# Antibody side chains at the surface of a plant proteinase inhibitor

The target was a proteinase inhibitor from Pentapetalae, with the sequence: MSCEGKTSWPELVGVEGEVAEETIERENPTVNVVVVKENAKGDTQFRCNRVRVRVNKNGIVTMTPQIG

The starting antibody Fv, numbered sequentially along each chain, was: VH: QVQLLESGGKLVKPGGSLRLSCAASGFTFDDYDMIWIRQAPGKGLEWISYIRASGSTPIYADSLMGRFTISRDNAKNSLYLQMNSLRTEDTAVYYCARDPSYYISKDEPPDPEMHWGQGTLVTVSS VL: DIVMTQSPLSLPVTPGEPASISCRSSQSLQNWHGYNFLEWYLQKPGQSPQLLIYLGSNRASGVPDRFSGSGSGTDFTLKISRVEAEDAGVYYCMQDSKLPETFGGGTKVEIK

Folding the sequences together gives this model.
């Protein structure tokens, strides 16, 4: 189903995970941000209230954060 | 259950080359980043190189000056270290290690432990 | 690279007495949720390092409760409340906050 508000943050690739989390929460207050290692497994469910932020070992976002 | 077994360490002369292998079992190898760490006799632990689970973007300690190459074969559950232009200061026990697959946010990861192999001895001597 | 400074370098201890080991990092190991990416290892002679403490203060599975970790940010301490003969070896701190992972220089604990 469609989700409310902004759903994708391609501009945050290369940004520190802390800054990305703060930005996403500010721009869409309906989501919970989950910061994970880029190769971490996640569940296969789609959730409108979740944005996974995938970071490398240095804490830099490596993949476009998006609702899912 | 997690097992890492290094092999290939032996005596080589300065300027020589050597390839180390690390066989992994007891976990899904291609889900984890991997590391090589070494320890010279009587000395501390030194990180050498790191490779992502995908095999992309390897990183090396500056002190190696491009002489070593880390690689992995996910189909064979194996990690490798190609060592070229060996020097006497490269004499060490070489460990492979599984980097923890976690990043702490609001929840703790289920397994933050780094797992180490038993090591393989490389001796570089005339 | 994050420099890890460990002290003392050598620590002779009488069995049954406490021991304390310090580890200091050149920059904070704490993330914005307050977790400290600092581990303590013991390396016994002829063995690979074994994990004692993760995330600054959590004991790994099977580690006796006489081992405790404390500290945050840049200053960390490992304490052994009553040293036993089996605790002899070299103790290392390691940061797992930023690549490359870096280690302290080690503290050799000797049982007198």
């Amino acid at each position: 189903m469609s989700c409310e508000g902004k759903t994708s943050w391609p501009e945050l690739v290369g940004v520190e995970g802390e800054v990305a989390e703060e930005t996403i929460e500010r721009e869409n207050p309906t989501v919970n941000v989950v910061v994970v290692k880029e190769n971490a497994k996640g569940d296969t469910q789609f959730r409108c209230n979740r944005v996974r932020v995938r970071v490398n070992k240095n804490g830099i976002v490596t993949m476009t954060p998006q609702i899912g | 259950q997690v097992q890492l077994l290094e092999s290939g360490g032996k005596l080589v002369k300065p300027g020589g080359s050597l390839r180390l292998s690390c066989a992994a079992s007891g976990f899904t190898f291609d889900d984890y980043d991997m590391i090589w760490i070494r320890q010279a006799p009587g000395k501390g632990l030194e990180w050498i190189s790191y490779i992502r689970a995908s095999g992309s973007t390897p990183i090396y300690a500056d002190s190696l000056m491009g002489r070593f190459t880390i690689s992995r074969d996910n189909a064979k559950n194996s990690l490798y270290l190609q060592m070229n232009s060996l020097r006497t200061e490269d004499t060490a026990v070489y460990y492979c290690a599984r980097d923890p697959s976690y990043y702490i946010s609001k929840d703790e990861p289920p397994d933050p432990e780094m797992h180490w192999g038993q090591g393989t001895l490389v001796t570089v001597s005339s | 690279d994050i420099v890890m400074t460990q002290s003392p370098l050598s620590l002779p201890v009488t069995p049954g007495e406490p021991a304390s080991i310090s580890c200091r990092s050149s920059q904070s190991l704490q993330n914005w949720h307050g977790y400290n990416f600092l581990e303590w290892y013991l390396q016994k002679p002829g063995q690979s390092p074994q994990l004692l403490i993760y995330l600054g203060s959590n004991r790994a599975s099977g580690v006796p409760d006489r081992f405790s970790g404390s500290g945050s940010g840049t200053d960390f301490t490992l304490k052994i409340s009553r040293v036993e003969a089996e605790d002899a070896g070299v103790y290392y701190c390691m940061q797992d906050s930023k690549l490359p992972e870096t280690f302290g220089g080690g503290t050799k604990v000797e049982i007198k």

All structures and outcomes here came from computational prediction, and none was verified by experiment.

## Loop and strand contacts

The first variant changed light-chain L to E at position 99, in CDR-L3, and scored below the starting design. L99 had packed against the target's K57 and made a backbone hydrogen bond to N58, whereas the variant could not be placed with confidence. A glutamate might seem a natural partner for lysine, but K57 already paired with heavy-chain D99 and light-chain D96 and E101. Further negative charge probably crowded the site while removing useful nonpolar contact.

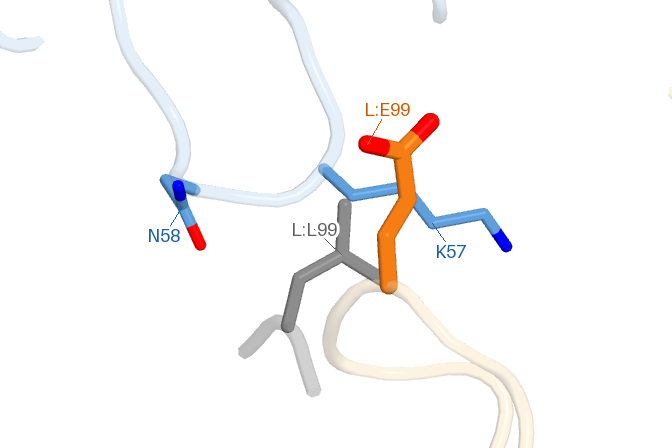
Light-chain L to E at position 99 beside target K57 and N58, with the old side chain gray, the new one orange and target residues blue. In every panel, a dashed line is a polar contact in that particular model; some don't hold up in repeat predictions, and the text doesn't count them.

With heavy-chain S to T at position 105, in CDR-H3, the modelled interface improved. Serine had only grazed V33 and V35 on a target strand. Threonine packed on V35 and hydrogen-bonded to its backbone through both main chain and side chain, while light-chain H33 gained packing on the target's E21. Threonine keeps the hydroxyl, adds a methyl group and favors an extended backbone, which plausibly suited pairing with a strand. This variant became the working design.

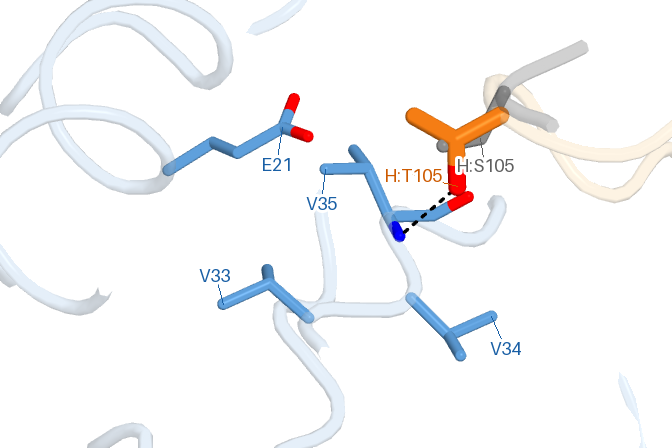
Heavy-chain S to T at position 105, with target E21, V33, V34 and V35.

Heavy-chain D to W at position 33, in CDR-H1, was far inferior by the score. The aspartate had formed a salt bridge with the target's K37, despite lying near the like charge of E38. With tryptophan, no reliable binding pose emerged, presumably because a bulky neutral ring could neither pair with the lysine nor fit the same space.

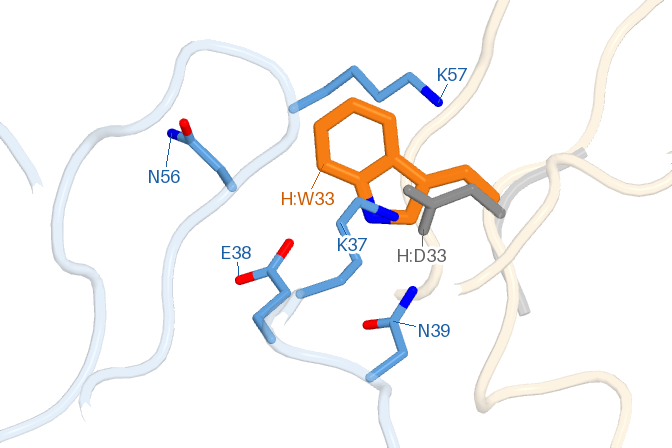
Heavy-chain D to W at position 33, overlaid on the earlier pose, with target K37, E38, N39, N56 and K57.

Changing heavy-chain R to Y at position 52, in CDR-H2, made the modelled interface deteriorate sharply. R52 had formed a salt bridge with E38 in a target loop, and the variant's placement was uncertain. Tyrosine can donate a hydrogen bond but has no positive charge, which likely mattered where acidic groups from both partners came together.

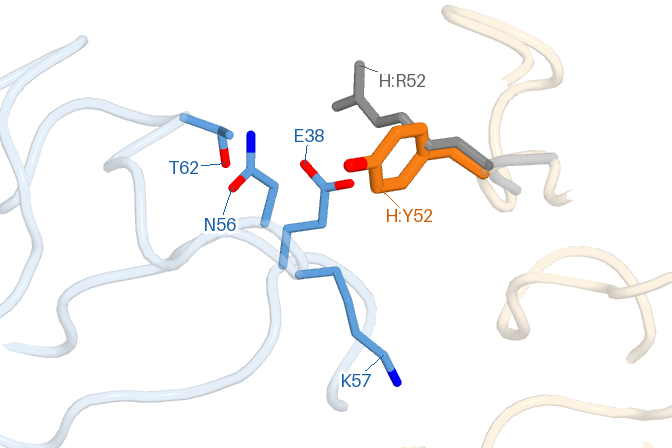
Heavy-chain R to Y at position 52, with target E38, N56, K57 and T62.

A variant combining heavy-chain S to N at position 101 with light-chain Y to L at position 35 scored above the working design. In CDR-H3, S101 had just brushed the target's K37, N39 and A40, and the larger asparagine packed on N39 and A40. In CDR-L1, position 35 made no consistent target contact with either side chain. Closer packing offered one explanation, but an indirect light-chain effect was also possible, so neither edit could be credited alone. Both were carried forward.

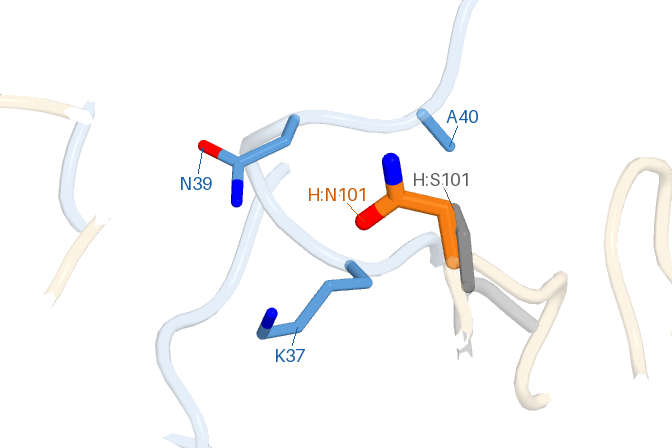
Heavy-chain S to N at position 101, with target K37, N39 and A40.

Heavy-chain I to L at position 104, in CDR-H3, proved superior by the score. Isoleucine had packed on the target's V35 and shared a main-chain hydrogen bond with it. Leucine preserved both interactions and also reached V36 and V55. Because the two residues are isomers, the gain probably reflected shape, with a branch farther from the backbone covering the valines more fully. L104 joined the working design.

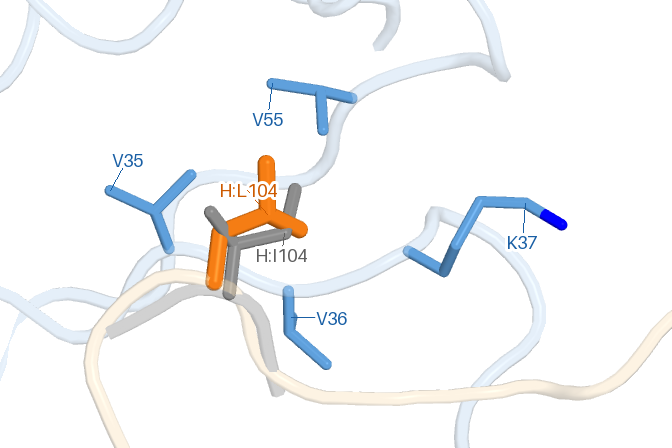
Heavy-chain I to L at position 104, with target V35, V36, K37 and V55.

## Around the target's lysines

The modelled interface deteriorated with heavy-chain D to E at position 33. Glutamate retained the salt bridge to the target's K37 and remained near E38, but lost the hydrogen bond that aspartate made to N39. Heavy-chain N101 also lost its packing on N39, although heavy-chain P100 gained a backbone hydrogen bond to K37. Together with the tryptophan result, this suggested that the position needed a short side chain as well as a negative charge.

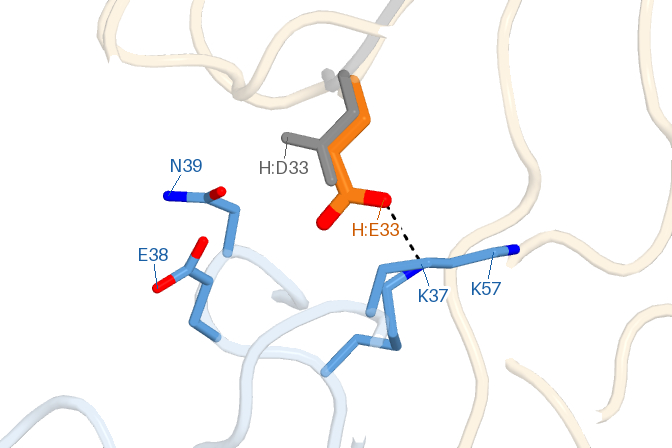
Heavy-chain D to E at position 33, with target K37, E38, N39 and K57.

Light-chain D to Y at position 96, in CDR-L3, scored above the working design and was kept. The edit exchanged a salt bridge with the target's K57 for only glancing contact, so the direct interactions did not explain the gain. With other acids already serving K57, this aspartate may have been redundant, and its removal may have eased repulsion among them.

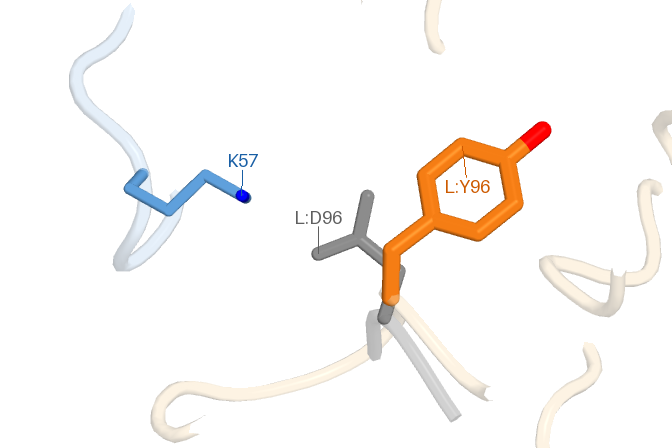
Light-chain D to Y at position 96, with target K57.

After heavy-chain P to L at position 100, in CDR-H3, the modelled interface improved. Proline had made no persistent contact with the target, and leucine merely skimmed K37. So little contact hardly accounted for the result, though releasing proline's backbone constraint may have helped the loop settle. The working design took on L100.

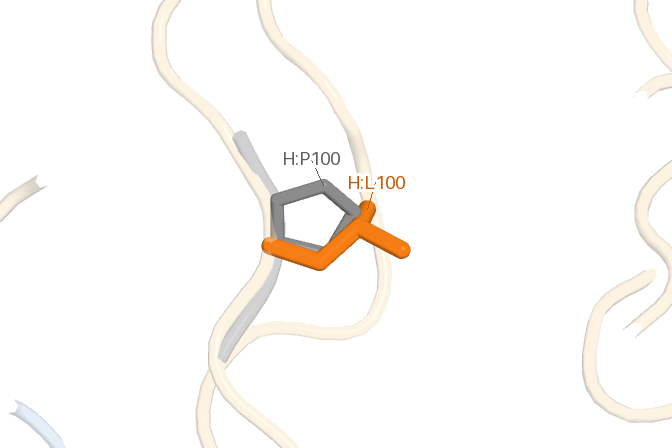
Close-up of heavy-chain P to L at position 100, with no target residue near enough to be drawn.

## The helix and the surrounding contacts

Light-chain W to Y at position 32, in CDR-L1, scored far below the working design. W32 had packed on G17 and E18 of the target's helix and on strand residue V35, while hydrogen-bonding to E21. The tyrosine variant had no dependable pose. Although also aromatic, tyrosine has a smaller ring and a differently placed donor, and probably could not span helix and strand in the same way.

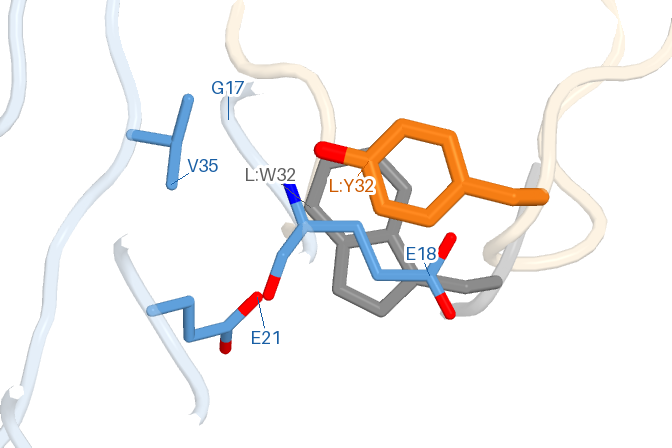
Light-chain W to Y at position 32, with target G17, E18, E21 and V35.

Heavy-chain P to L at position 110, in CDR-H3, left the score essentially unchanged. Proline had lightly touched the target's A40, and leucine extended to V36 and K41 as well, without packing firmly on any of them. Such peripheral contact apparently added little, and P110 was retained.

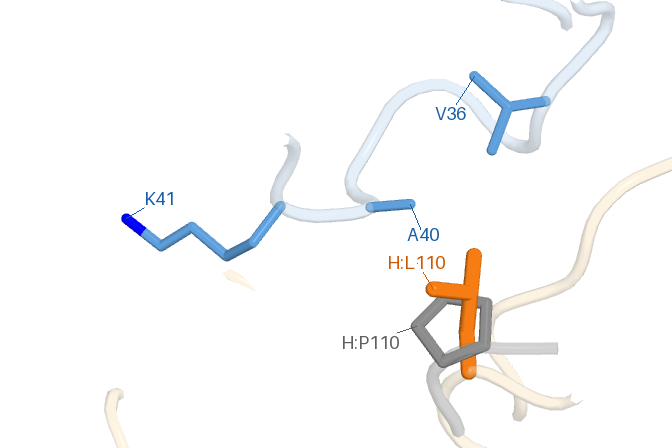
Heavy-chain P to L at position 110, with target V36, A40 and K41.

The variant with light-chain E to W at position 101, in CDR-L3, was markedly inferior by the score. E101 had formed a salt bridge with the target's K57, and the tryptophan variant could not be positioned reliably. Unlike the earlier aromatic substitution at light-chain position 96, this one was not tolerated. The acids around K57 therefore seemed unequal in importance, although tryptophan's bulk could also have been responsible.

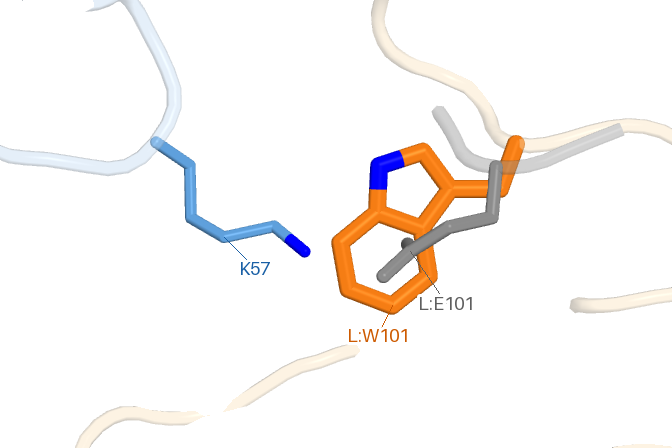
Light-chain E to W at position 101, overlaid on the earlier pose, with target K57.

When heavy-chain L to I at position 104 was paired with light-chain W to Y at position 32, the modelled interface deteriorated greatly. L104 and W32 had both packed on the target's V35, and no convincing pose remained. The tyrosine edit had already caused a similar loss alone, so the added cost of returning to isoleucine could not be judged.

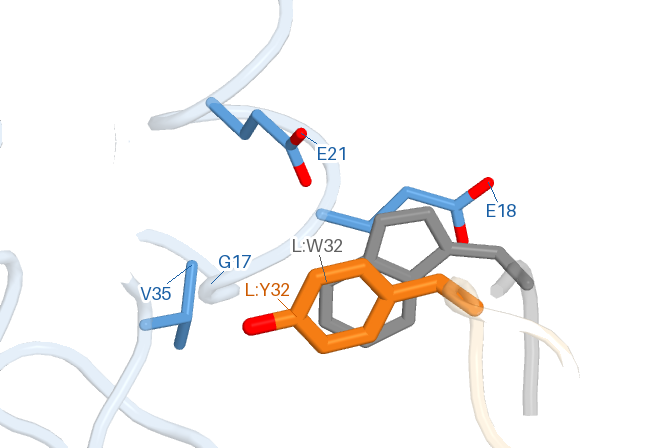
Light-chain W to Y at position 32, overlaid on the earlier pose, with target G17, E18, E21 and V35.

Heavy-chain D to S at position 31, together with heavy-chain Y to W at position 102, scored far below the working design. D31, in CDR-H1, had formed a salt bridge with the target's K41, while Y102, in CDR-H3, had packed on K37 and paired with its backbone. The variant's pose was uncertain. Lost charge, a larger ring or both could have been the cause, since neither edit was tried separately.

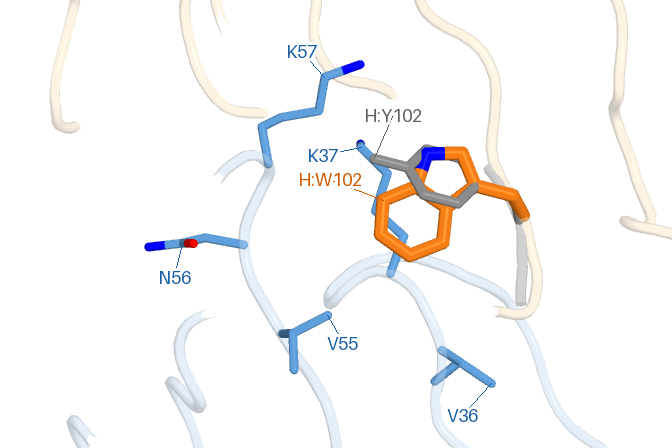
Heavy-chain Y to W at position 102, with target V36, K37, V55, N56 and K57.

Heavy-chain R to M at position 52 was much inferior by the score. Methionine is long and flexible like arginine but cannot form the salt bridge to the target's E38, and the complex was not confidently predicted. The similar results with an aromatic and a flexible neutral replacement pointed to arginine's charged tip as the important feature.

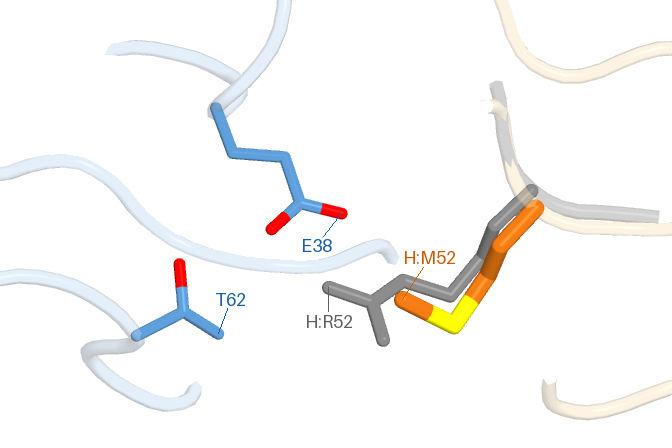
Heavy-chain R to M at position 52, overlaid on the earlier pose, with target E38 and T62.

Combining heavy-chain N to D at position 101 with light-chain W to Y at position 32 caused the modelled interface to deteriorate severely. N101 had packed on the target's N39 and A40, and W32 had linked helix and strand, but the variant yielded no trustworthy pose. Because the tyrosine edit alone produced such a loss, the effect of aspartate remained unresolved.

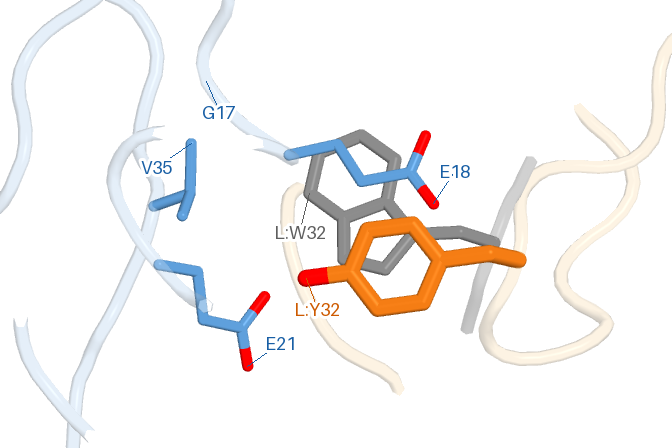
Light-chain W to Y at position 32, superimposed on the earlier pose, with target G17, E18, E21 and V35.

## The interface as a whole

The best design carried heavy-chain L100, N101, L104 and T105, with light-chain L35 and Y96. It scored far above the starting design, and its interface was confidently predicted.

Its sequence was: VH: QVQLLESGGKLVKPGGSLRLSCAASGFTFDDYDMIWIRQAPGKGLEWISYIRASGSTPIYADSLMGRFTISRDNAKNSLYLQMNSLRTEDTAVYYCARDLNYYLTKDEPPDPEMHWGQGTLVTVSS VL: DIVMTQSPLSLPVTPGEPASISCRSSQSLQNWHGLNFLEWYLQKPGQSPQLLIYLGSNRASGVPDRFSGSGSGTDFTLKISRVEAEDAGVYYCMQYSKLPETFGGGTKVEIK

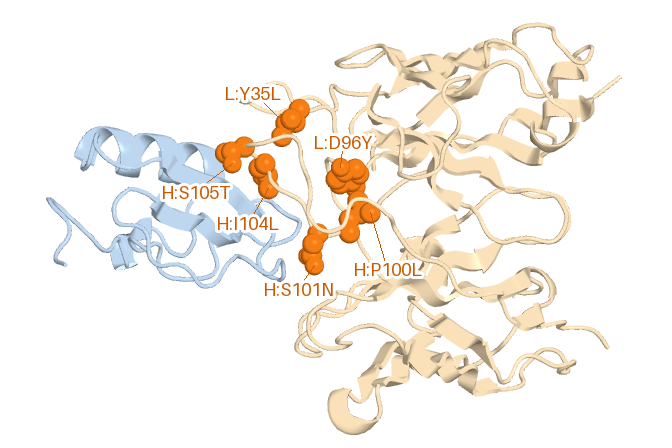
The final complex, with the target pale blue, the binder pale orange and side chains that differ from the start as orange spheres.

The predictions favored a CDR-H3 that paired with the target's backbone at V35 and K37 and covered the neighboring valines. Heavy-chain Y102 and Y103 supplied aromatic packing, leucine suited position 104, and threonine added both packing and hydrogen bonding at 105. At the target's helix, the preferred arrangement was the broad indole of light-chain W32, with light-chain H33 also engaging E21.

The target's charged residues called for precisely placed partners: a short acid at heavy-chain 33 for K37, arginine at heavy-chain 52 for E38, and glutamate at light-chain 101 for K57, beside the nonpolar light-chain L99. Heavy-chain D31 and D99 also held salt bridges, to K41 and K57 respectively, though neither was tested alone. The predictions argued against adding acid at light-chain 99, enlarging heavy-chain D33, shrinking light-chain W32, or replacing heavy-chain R52 or light-chain E101 with neutral side chains.